An exposed β-strand presents a binder with two chemical tasks: its backbone offers hydrogen bonds to be matched, and the greasy side chains around it offer surface to be covered. The target here, an alpha/beta hydrolase from Chryseobacterium, has such a strand among helices, and the binder is a 94-residue miniprotein. None of these binders has been made or tested; structures and binding effects alike are predictions.

Target sequence: MKKQIDSLMKKGIKAGNITVVGTSQGGYIAQYVSYYEKNPQLKFVFIGATFKDDSPEKDKNFRLYGRILSITEKSDDGHVPLSQEQRFIRSDIKEFKEIELNTGLNHGFLFKALNDWIIPAKDWASRN

Starting binder, the initial running best: DDDDVDKLLPLLLQILLQMSPEPPPFPSLAPFLKLFFDDDDDDDKKERAFIFFFGGGIVIIVDKKDRERTFKIKYKDKTAEIKLDPNGDIEIEQ

The two are predicted to dock like this:
């Protein structure tokens, strides 16, 4: 994954114009990309990907970097707002937005193409 | 613009179905991709890239300033690449 992002920047794409989006398991991959790239200009969207006692939270050395949008669903069993997690608190992220949805769809909110998560993700990708 | 999106979305769906006989675990990248493409109206415009991680797969989108768009899809050890030229020509490589 790091090689893909590094290759894009070598081709002249500025880090602030790169957006990494991940849903569920893909959202954990995106969090590890944030950690390994360590680039504060990269943009990230984590969707339905912050749960109690998950792997990033168990790693006390884990740090998030970049400009982060976190989207969770209130009815998603075991979800935890990223802003309450030590992985986030110790990272001191400067550009951060958190959206907690209330669709009642549990983790299944990701199986529907809902504007409730798609539009915020698109807007984050368009930020300067 | 809109014509490019209308051509590309069915093609992306066909490629994803060819890569796996099972439906993807997130049933609809197509509406998500459509929202991204419908925003190319105002192009001041910066070369951009998007990387989407979904269950078992990756889609990498590169939007060049001459409006060439490249879509690289990797899923279940298969790779497909679609290039959309400014003239509307589509190239597919698997």
């Amino acid at each position: 994954m790091k090689k893909q992002i590094d290759s894009l920047m070598k081709k002249g794409i500025k880090a602030g114009n790169i957006t990494v989006v991940g849903t569920s398991q893909g959202g954990y991959i995106a969090q590890y990309v944030s950690y390994y790239e360590k680039n504060p200009q990269l943009k990230f969207v984590f969707i339905g990907a912050t749960f109690k006692d998950d792997s990033p939270e168990k790693d006390k050395n884990f740090r998030l970097y970049g400009r982060i949008l976190s989207i969770t669903e209130k009815s998603d069993d075991g979800h935890v707002p990223l802003s309450q997690e030590q992985r986030f608190i110790r990272s001191d992220i400067k550009e951060f937005k958190e959206i907690e949805l209330n669709t009642g769809l549990n983790h299944g909110f990701l199986f529907k193409a809902l504007n409730d998560w798609i539009i915020p993700a698109k807007d984050w990708a368009s930020r300067n | 613009d809109d014509d490019d999106v209308d051509k590309l979305l069915p093609l992306l769906l066909q490629i994803l179905l060819q890569m796996s006989p099972e439906p993807p675990p997130f049933p609809s990248l197509a509406p998500f991709l459509k929202l991204f493409f419908d925003d190319d109206d105002d192009d001041d415009k910066k070369e951009r890239a998007f990387i989407f991680f979904f269950g078992g797969g990756i889609v990498i989108i590169v939007d060049k300033k001459d409006r060439e768009r490249t879509f690289k899809i990797k899923y279940k050890d298969k790779t497909a690449e679609i290039k959309l030229d400014p003239n509307g020509d589509i190239e597919i490589e698997q």

At the start, the binder's first strand pairs with target Asn17 through Thr23, while its second helix lies against the target helix bearing Ile118 and Lys122.

## Step 1: I51V and F52R

Do I51V and F52R leave predicted binding intact?

Result: No, they impair it severely. Binder Ile51 packs against target Ile5 and Phe52 against Val21, in the middle of the strand pairing. The variant cannot be placed reliably, so its contacts are unknown. Trimming one hydrophobic side chain and putting a charge next door plausibly undermines the pairing.

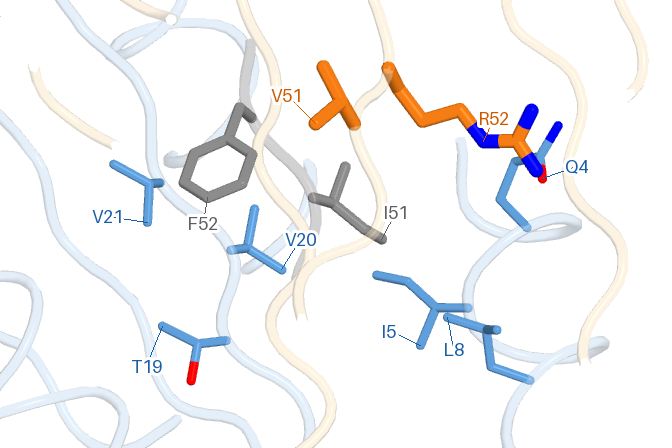
I51V and F52R laid onto the earlier pose near target Ile5 and Val21, with old side chains gray, new ones orange and target residues blue. Dashes in these pictures mark polar contacts in a single prediction; some don't hold up in repeat predictions, and the text doesn't count them.

## Step 2: R48N, A49Q and F53I

How do R48N, A49Q and F53I alter modelled recognition of the target?

Result: Recognition worsens. Binder Gln49 loses alanine's contact with target Leu8. Ile53 gives up target Val20, Val33 and the backbone bond to Thr23, while Asn48, like the arginine, only grazes the target. The strand seems less well seated, but no single change can be blamed.

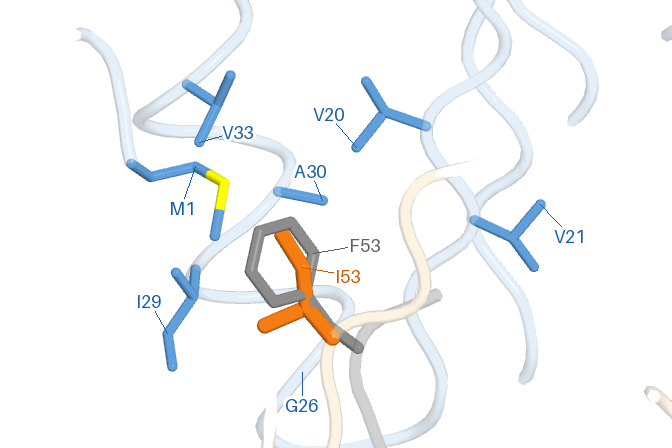
F53I among target Met1, Val20, Ile29 and Val33.

## Step 3: E47N and A49L

Are E47N and A49L expected to increase affinity?

Result: No; a large decrease is expected, and no dependable binding position emerges. Binder Glu47 has little contact to lose, whereas Ala49 sits against target Leu8 and Ile13 and bonds through its backbone to Asn17 and Thr19. Leucine may be too bulky there.

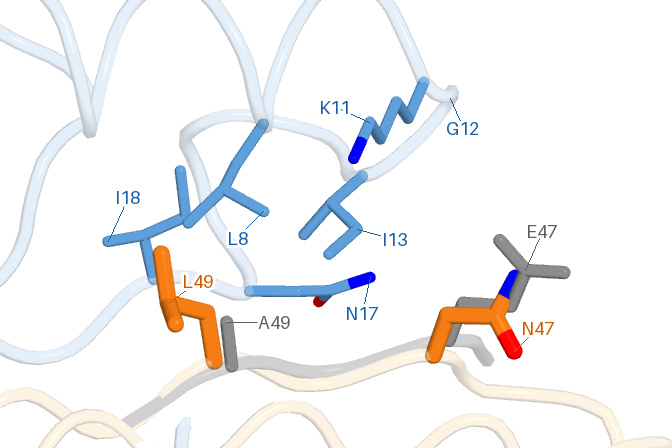
E47N and A49L near target Leu8, Ile13 and Asn17.

## Step 4: F26I and F32E

If the running best acquires F26I and F32E, which way does predicted binding move?

Result: Downward, most likely. Binder position 26 makes no lasting contact with either residue. On the second helix, Phe32 covers target Val21, Ile118 and Ala121, and glutamate trades these for packing and a hydrogen bond at Thr23. A carboxylate is probably a poor cover for this hydrophobic patch.

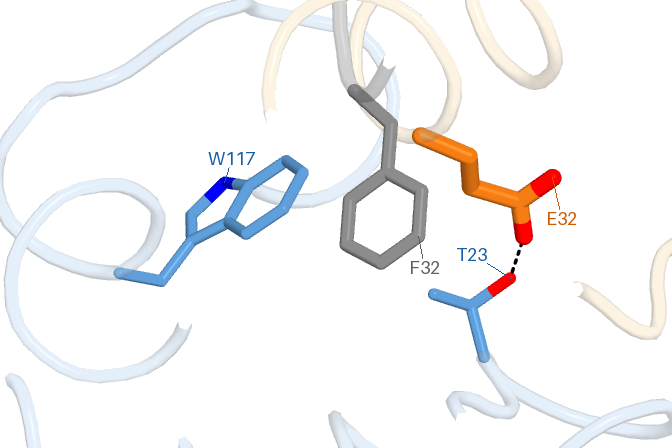
F32E near target Thr23 and Trp117, with the old binder laid onto the new pose.

## Step 5: F32L and L35S

Could F32L and L35S weaken the modelled interaction?

Result: Unlikely; it stays similar. Binder Leu32 leaves target Val21 and Ala121 but packs against Trp117 and Ile118, keeping the contact hydrophobic. Ser35 merely brushes target Ile118 and Lys122, so leucine's grip there appears dispensable in this setting. The starting design remains the running best.

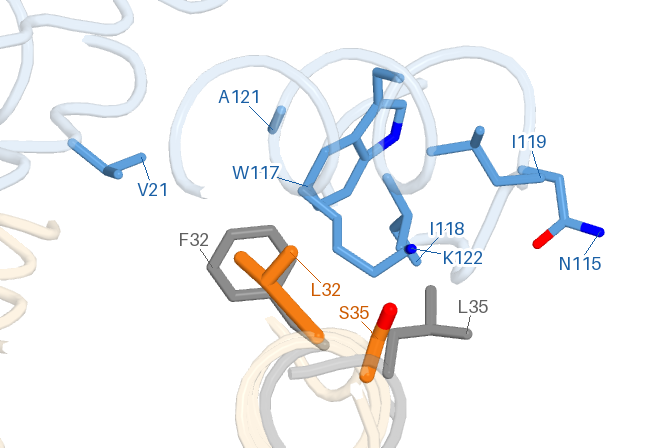
F32L and L35S beside target Val21, Trp117, Ile118 and Lys122.

## Step 6: F50Y, F53I and D63E

Is it true that F50Y, F53I and D63E would impair predicted recognition?

Result: Not true; recognition improves, and all three changes are carried forward. On the binder's second strand, Asp63 has no stable partner, but the longer Glu63 packs against target Leu8 and forms a salt bridge with Lys11. Tyr50 keeps the contact with target Ala125. Ile53 loses target Val33 yet, unlike in step 2, retains Val20 and both backbone bonds. The added reach of Glu63 is a plausible, though unisolated, cause.

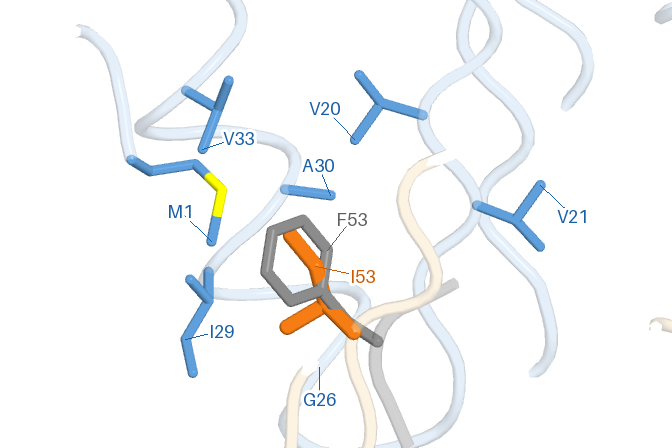
F53I beside target Val20, Gly26, Ile29 and Val33.

## Step 7: P24K and A49G

Is computed binding left intact by P24K and A49G?

Result: Yes, essentially untouched, and neither is kept. Binder loop position 24 stays clear of the target. Gly49 gives up packing on target Leu8 and Ile13 but preserves both backbone bonds, while binder Ile61 reaches Leu8. The backbone seems to matter more here than the methyl group.

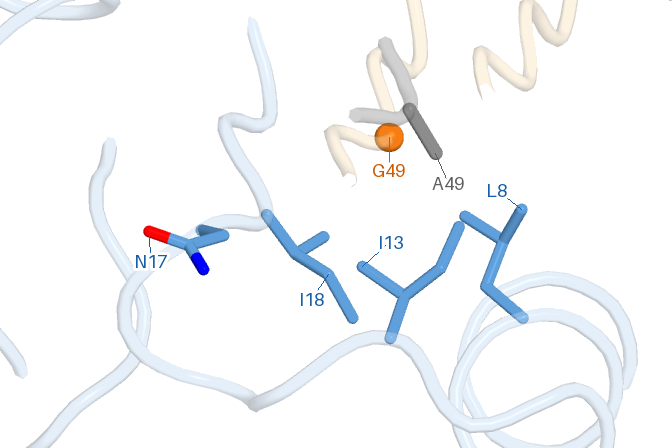
A49G near target Leu8, Ile13 and Asn17.

## Step 8: S28P and E47K

How do S28P and E47K affect predicted recognition?

Result: Recognition is unchanged. Binder Pro28 settles against target Phe111, which serine only skims. Lys47 exchanges a hydrogen bond with target Asn17 for one to the Lys11 backbone, plus packing on Ile13. Binder Phe32 meanwhile loses target Thr23 and Trp117, so gains and losses may cancel.

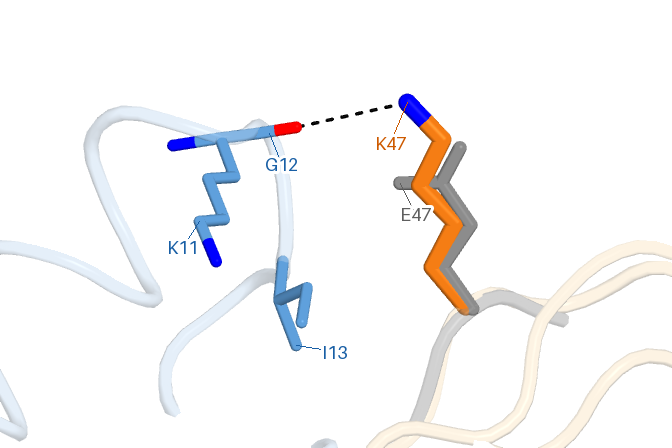
E47K beside target Lys11, Gly12 and Ile13.

## Step 9: R48L and G55P

Are R48L and G55P expected to raise affinity?

Result: No; no change is expected. Binder Arg48 bonds to the backbone of target Ala125 but sits near the like-charged Lys43. Leucine removes both attraction and repulsion and rests on target Asn17, perhaps an even trade. Binder loop position 55 stays at the fringe.

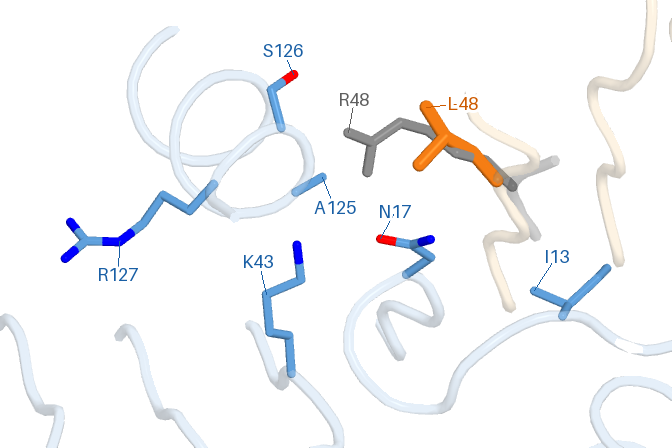
R48L among target Asn17, Lys43 and Ala125.

## Step 10: R48K and I51L

Suppose the running best takes on R48K and I51L: where does modelled binding go?

Result: Probably nowhere; it stays flat. Binder Lys48 makes only glancing contacts. Leu51 loses target Leu8 but holds Met1, Ile5, Val20 and the backbone pairing, suggesting that an equally large hydrophobic side chain can stand in for isoleucine.

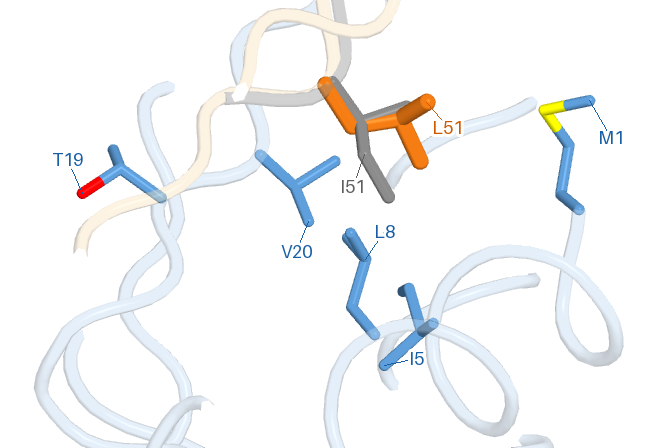
I51L among target Met1, Ile5, Leu8 and Val20.

## Step 11: P25L and A49V

Could P25L and A49V weaken the predicted interaction?

Result: Unlikely; it remains much the same. Binder Leu25 turns a light touch on target Phe111 into packing, and Val49 keeps alanine's contacts. Binder Ile51 and Glu63 both lose target Leu8, however, and the salt bridge to Lys11 disappears. Valine seems to fit at its neighbours' expense.

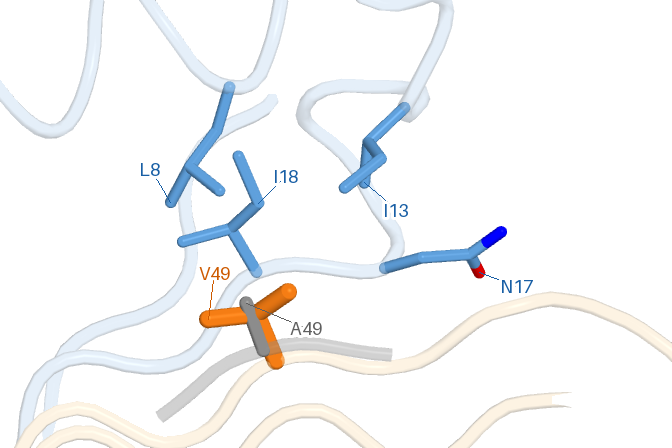
A49V near target Leu8 and Ile13.

## Step 12: S28P, F32L and G55P

Would S28P, F32L and G55P impair modelled recognition?

Result: Yes, recognition is impaired. Binder Phe32 spans target Val21, Thr23, Ile47 and Trp117, whereas Leu32 reaches only Trp117, and both prolines have marginal contact. Each change has appeared in a neutral variant, so the cost seems to depend on context: here leucine lacks the target Ile118 contact it has in step 5.

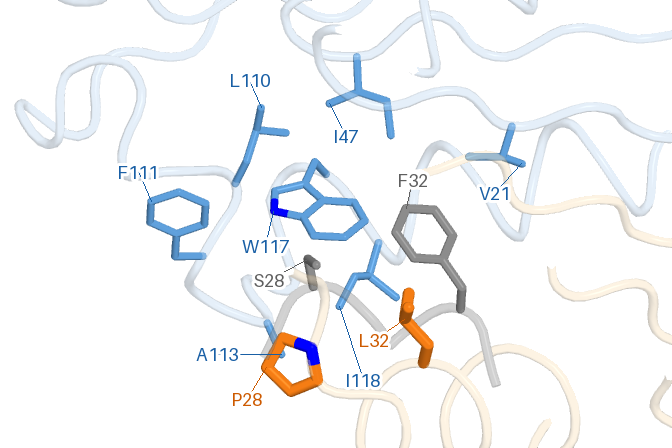
F32L and S28P near target Val21, Phe111 and Trp117.

## Step 13: P24K and D39I

Do P24K and D39I preserve predicted binding?

Result: Yes, and they improve it; both join the running best. Binder Asp39 has by now lost its starting contacts, and Ile39 packs against target Lys122 and Ala125. A lysine's hydrocarbon stem can suit a greasy partner. Along the same binder helix, Lys34 gains target Ala113 and Ile118. Binder Lys24 makes no steady contact, so Ile39 is the likelier contributor.

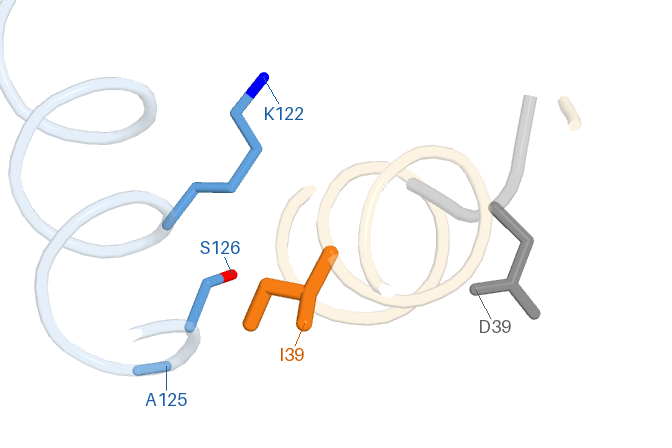
D39I beside target Lys122 and Ala125, with the old binder laid onto the new pose.

## Step 14: D42W and A49T

What do D42W and A49T do to computed recognition?

Result: Recognition worsens. Binder Asp42 forms a salt bridge with target Lys122, and tryptophan supplies no lasting contact in its place. Thr49 retains alanine's contacts, but binder Arg48 loses target Asn17 and Ile51 loses Leu8. Either the missing charge pair or the disturbed strand could be responsible.

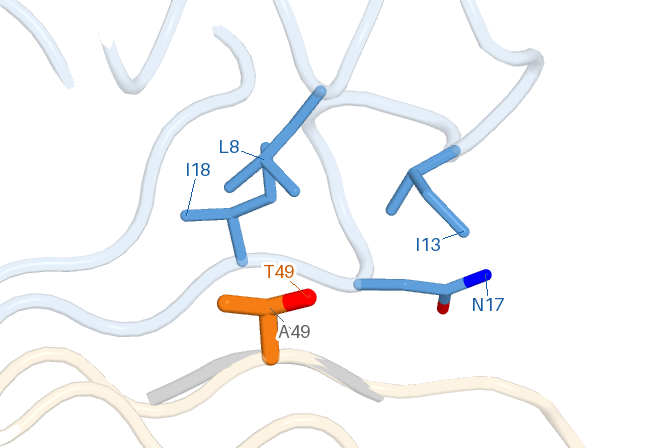
A49T near target Leu8 and Asn17.

## Step 15: P31A, A49L and Y50A

Is an affinity gain expected from P31A, A49L and Y50A?

Result: No; a steep drop is expected. Binder Pro31 nestles among target Phe111, Lys112, Ala113 and Trp117, while Ala31 meets only Ile118. Binder Lys34 loses its packing and Asp42 its salt bridge, suggesting a shifted helix. Binder position 50 has little contact before or after. Leu49 keeps its backbone bonds and adds target Ile18, so crowding is unproven, though it recurs from the large loss in step 3.

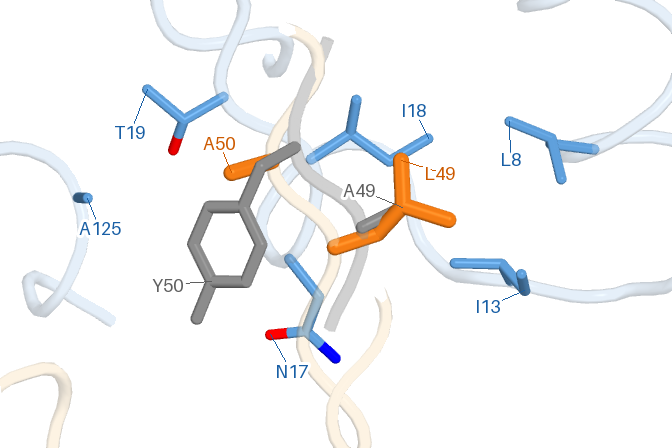
A49L and Y50A near target Leu8, Ile18, Thr19 and Ala125.

## Step 16: R48P, I51V and E63S

With R48P, I51V and E63S in the running best, which way would predicted binding move?

Result: Sharply downward, most likely. Binder Pro48 abandons arginine's hydrogen bonds to target Asn17, Ser126 and Arg127, and proline generally fits strands poorly. Val51 keeps target Val20 and the backbone bonds but no longer reaches Met1, Ile5 or Leu8. Ser63 loses target Leu8 and Lys11. The blame may be shared, although both variants carrying Val51 suffer heavily.

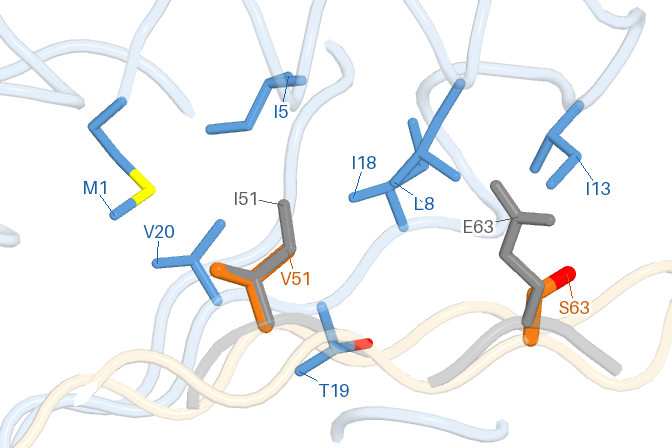
I51V and E63S near target Met1, Ile5, Leu8 and Val20.

## Step 17: A49G and F54M

Might A49G and F54M weaken the computed interaction?

Result: Unlikely; they should strengthen it, and both are carried forward. Binder Gly49 sheds its target Leu8 contact while keeping the backbone pairing. On the binder's second strand, Ile61 now packs on target Leu8, and Lys65 bonds to the Lys11 backbone. Glycine may let that strand approach, but it brings no gain in step 7, and binder Met54 scarcely contacts the target, so the contacts do not fully explain the improvement.

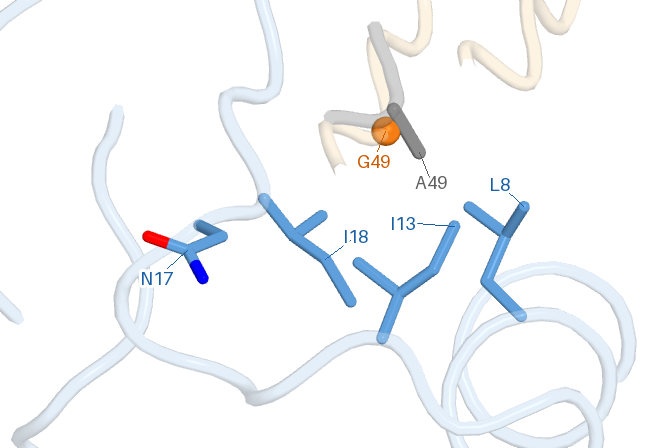
A49G beside target Leu8, Ile13 and Asn17.

## Step 18: P31A and M54F

Is it true that P31A and M54F would impair predicted recognition?

Result: True, and neither is kept. Binder Ala31 holds target Ala113 and Trp117 but loses Phe111 and Lys112, echoing step 15 and suggesting that the proline ring fills this corner better. Binder Phe54 is as peripheral as methionine, though its return may also contribute.

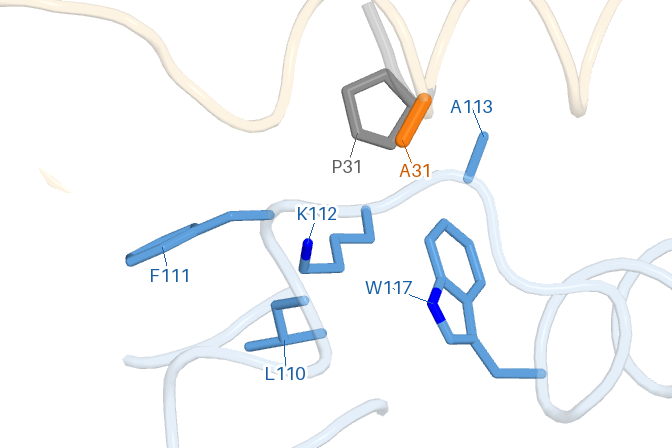
P31A among target Phe111, Lys112, Ala113 and Trp117.

## What this target wants

The best design overall comes from step 17 and carries P24K, D39I, A49G, F50Y, F53I, F54M and D63E. It is predicted to bind far better than the start, with a confidently modelled interface.

Final binder: DDDDVDKLLPLLLQILLQMSPEPKPFPSLAPFLKLFFDIDDDDDKKERGYIFIMGGGIVIIVEKKDRERTFKIKYKDKTAEIKLDPNGDIEIEQ

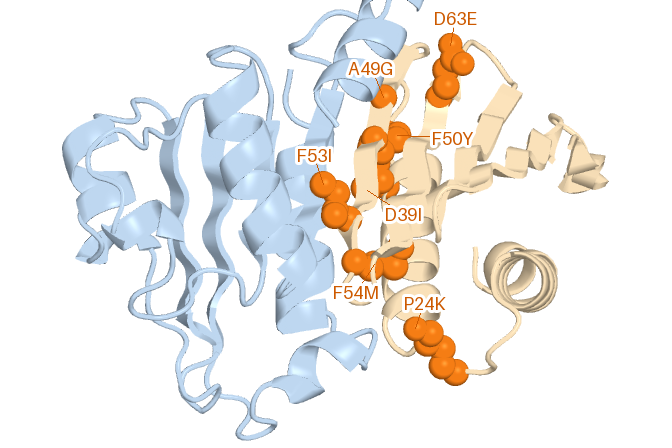
The final complex, with the target pale blue, the binder pale orange and side chains that differ from the start as orange spheres.

The predictions favor backbone pairing between binder positions 49, 51 and 53 and target Asn17, Thr19, Val21 and Thr23. Along that binder strand they favor glycine or alanine at 49, isoleucine or leucine at 51, and hydrophobic residues at 52 and 53. On the next strand, Ile61 and Glu63 suit target Leu8 and Lys11.

On the binder's helix, they favor Pro31 against the target's Phe111 loop, Phe32 over Val21, and Ile39 and Asp42 to meet the stem and charge of target Lys122.

Because changes come in groups, the cautions are inferences. The predictions disfavor binder variants with leucine at 49, valine at 51, proline at 48, alanine at 31, tryptophan at 42, or a charge at the hydrophobic positions 32 and 52.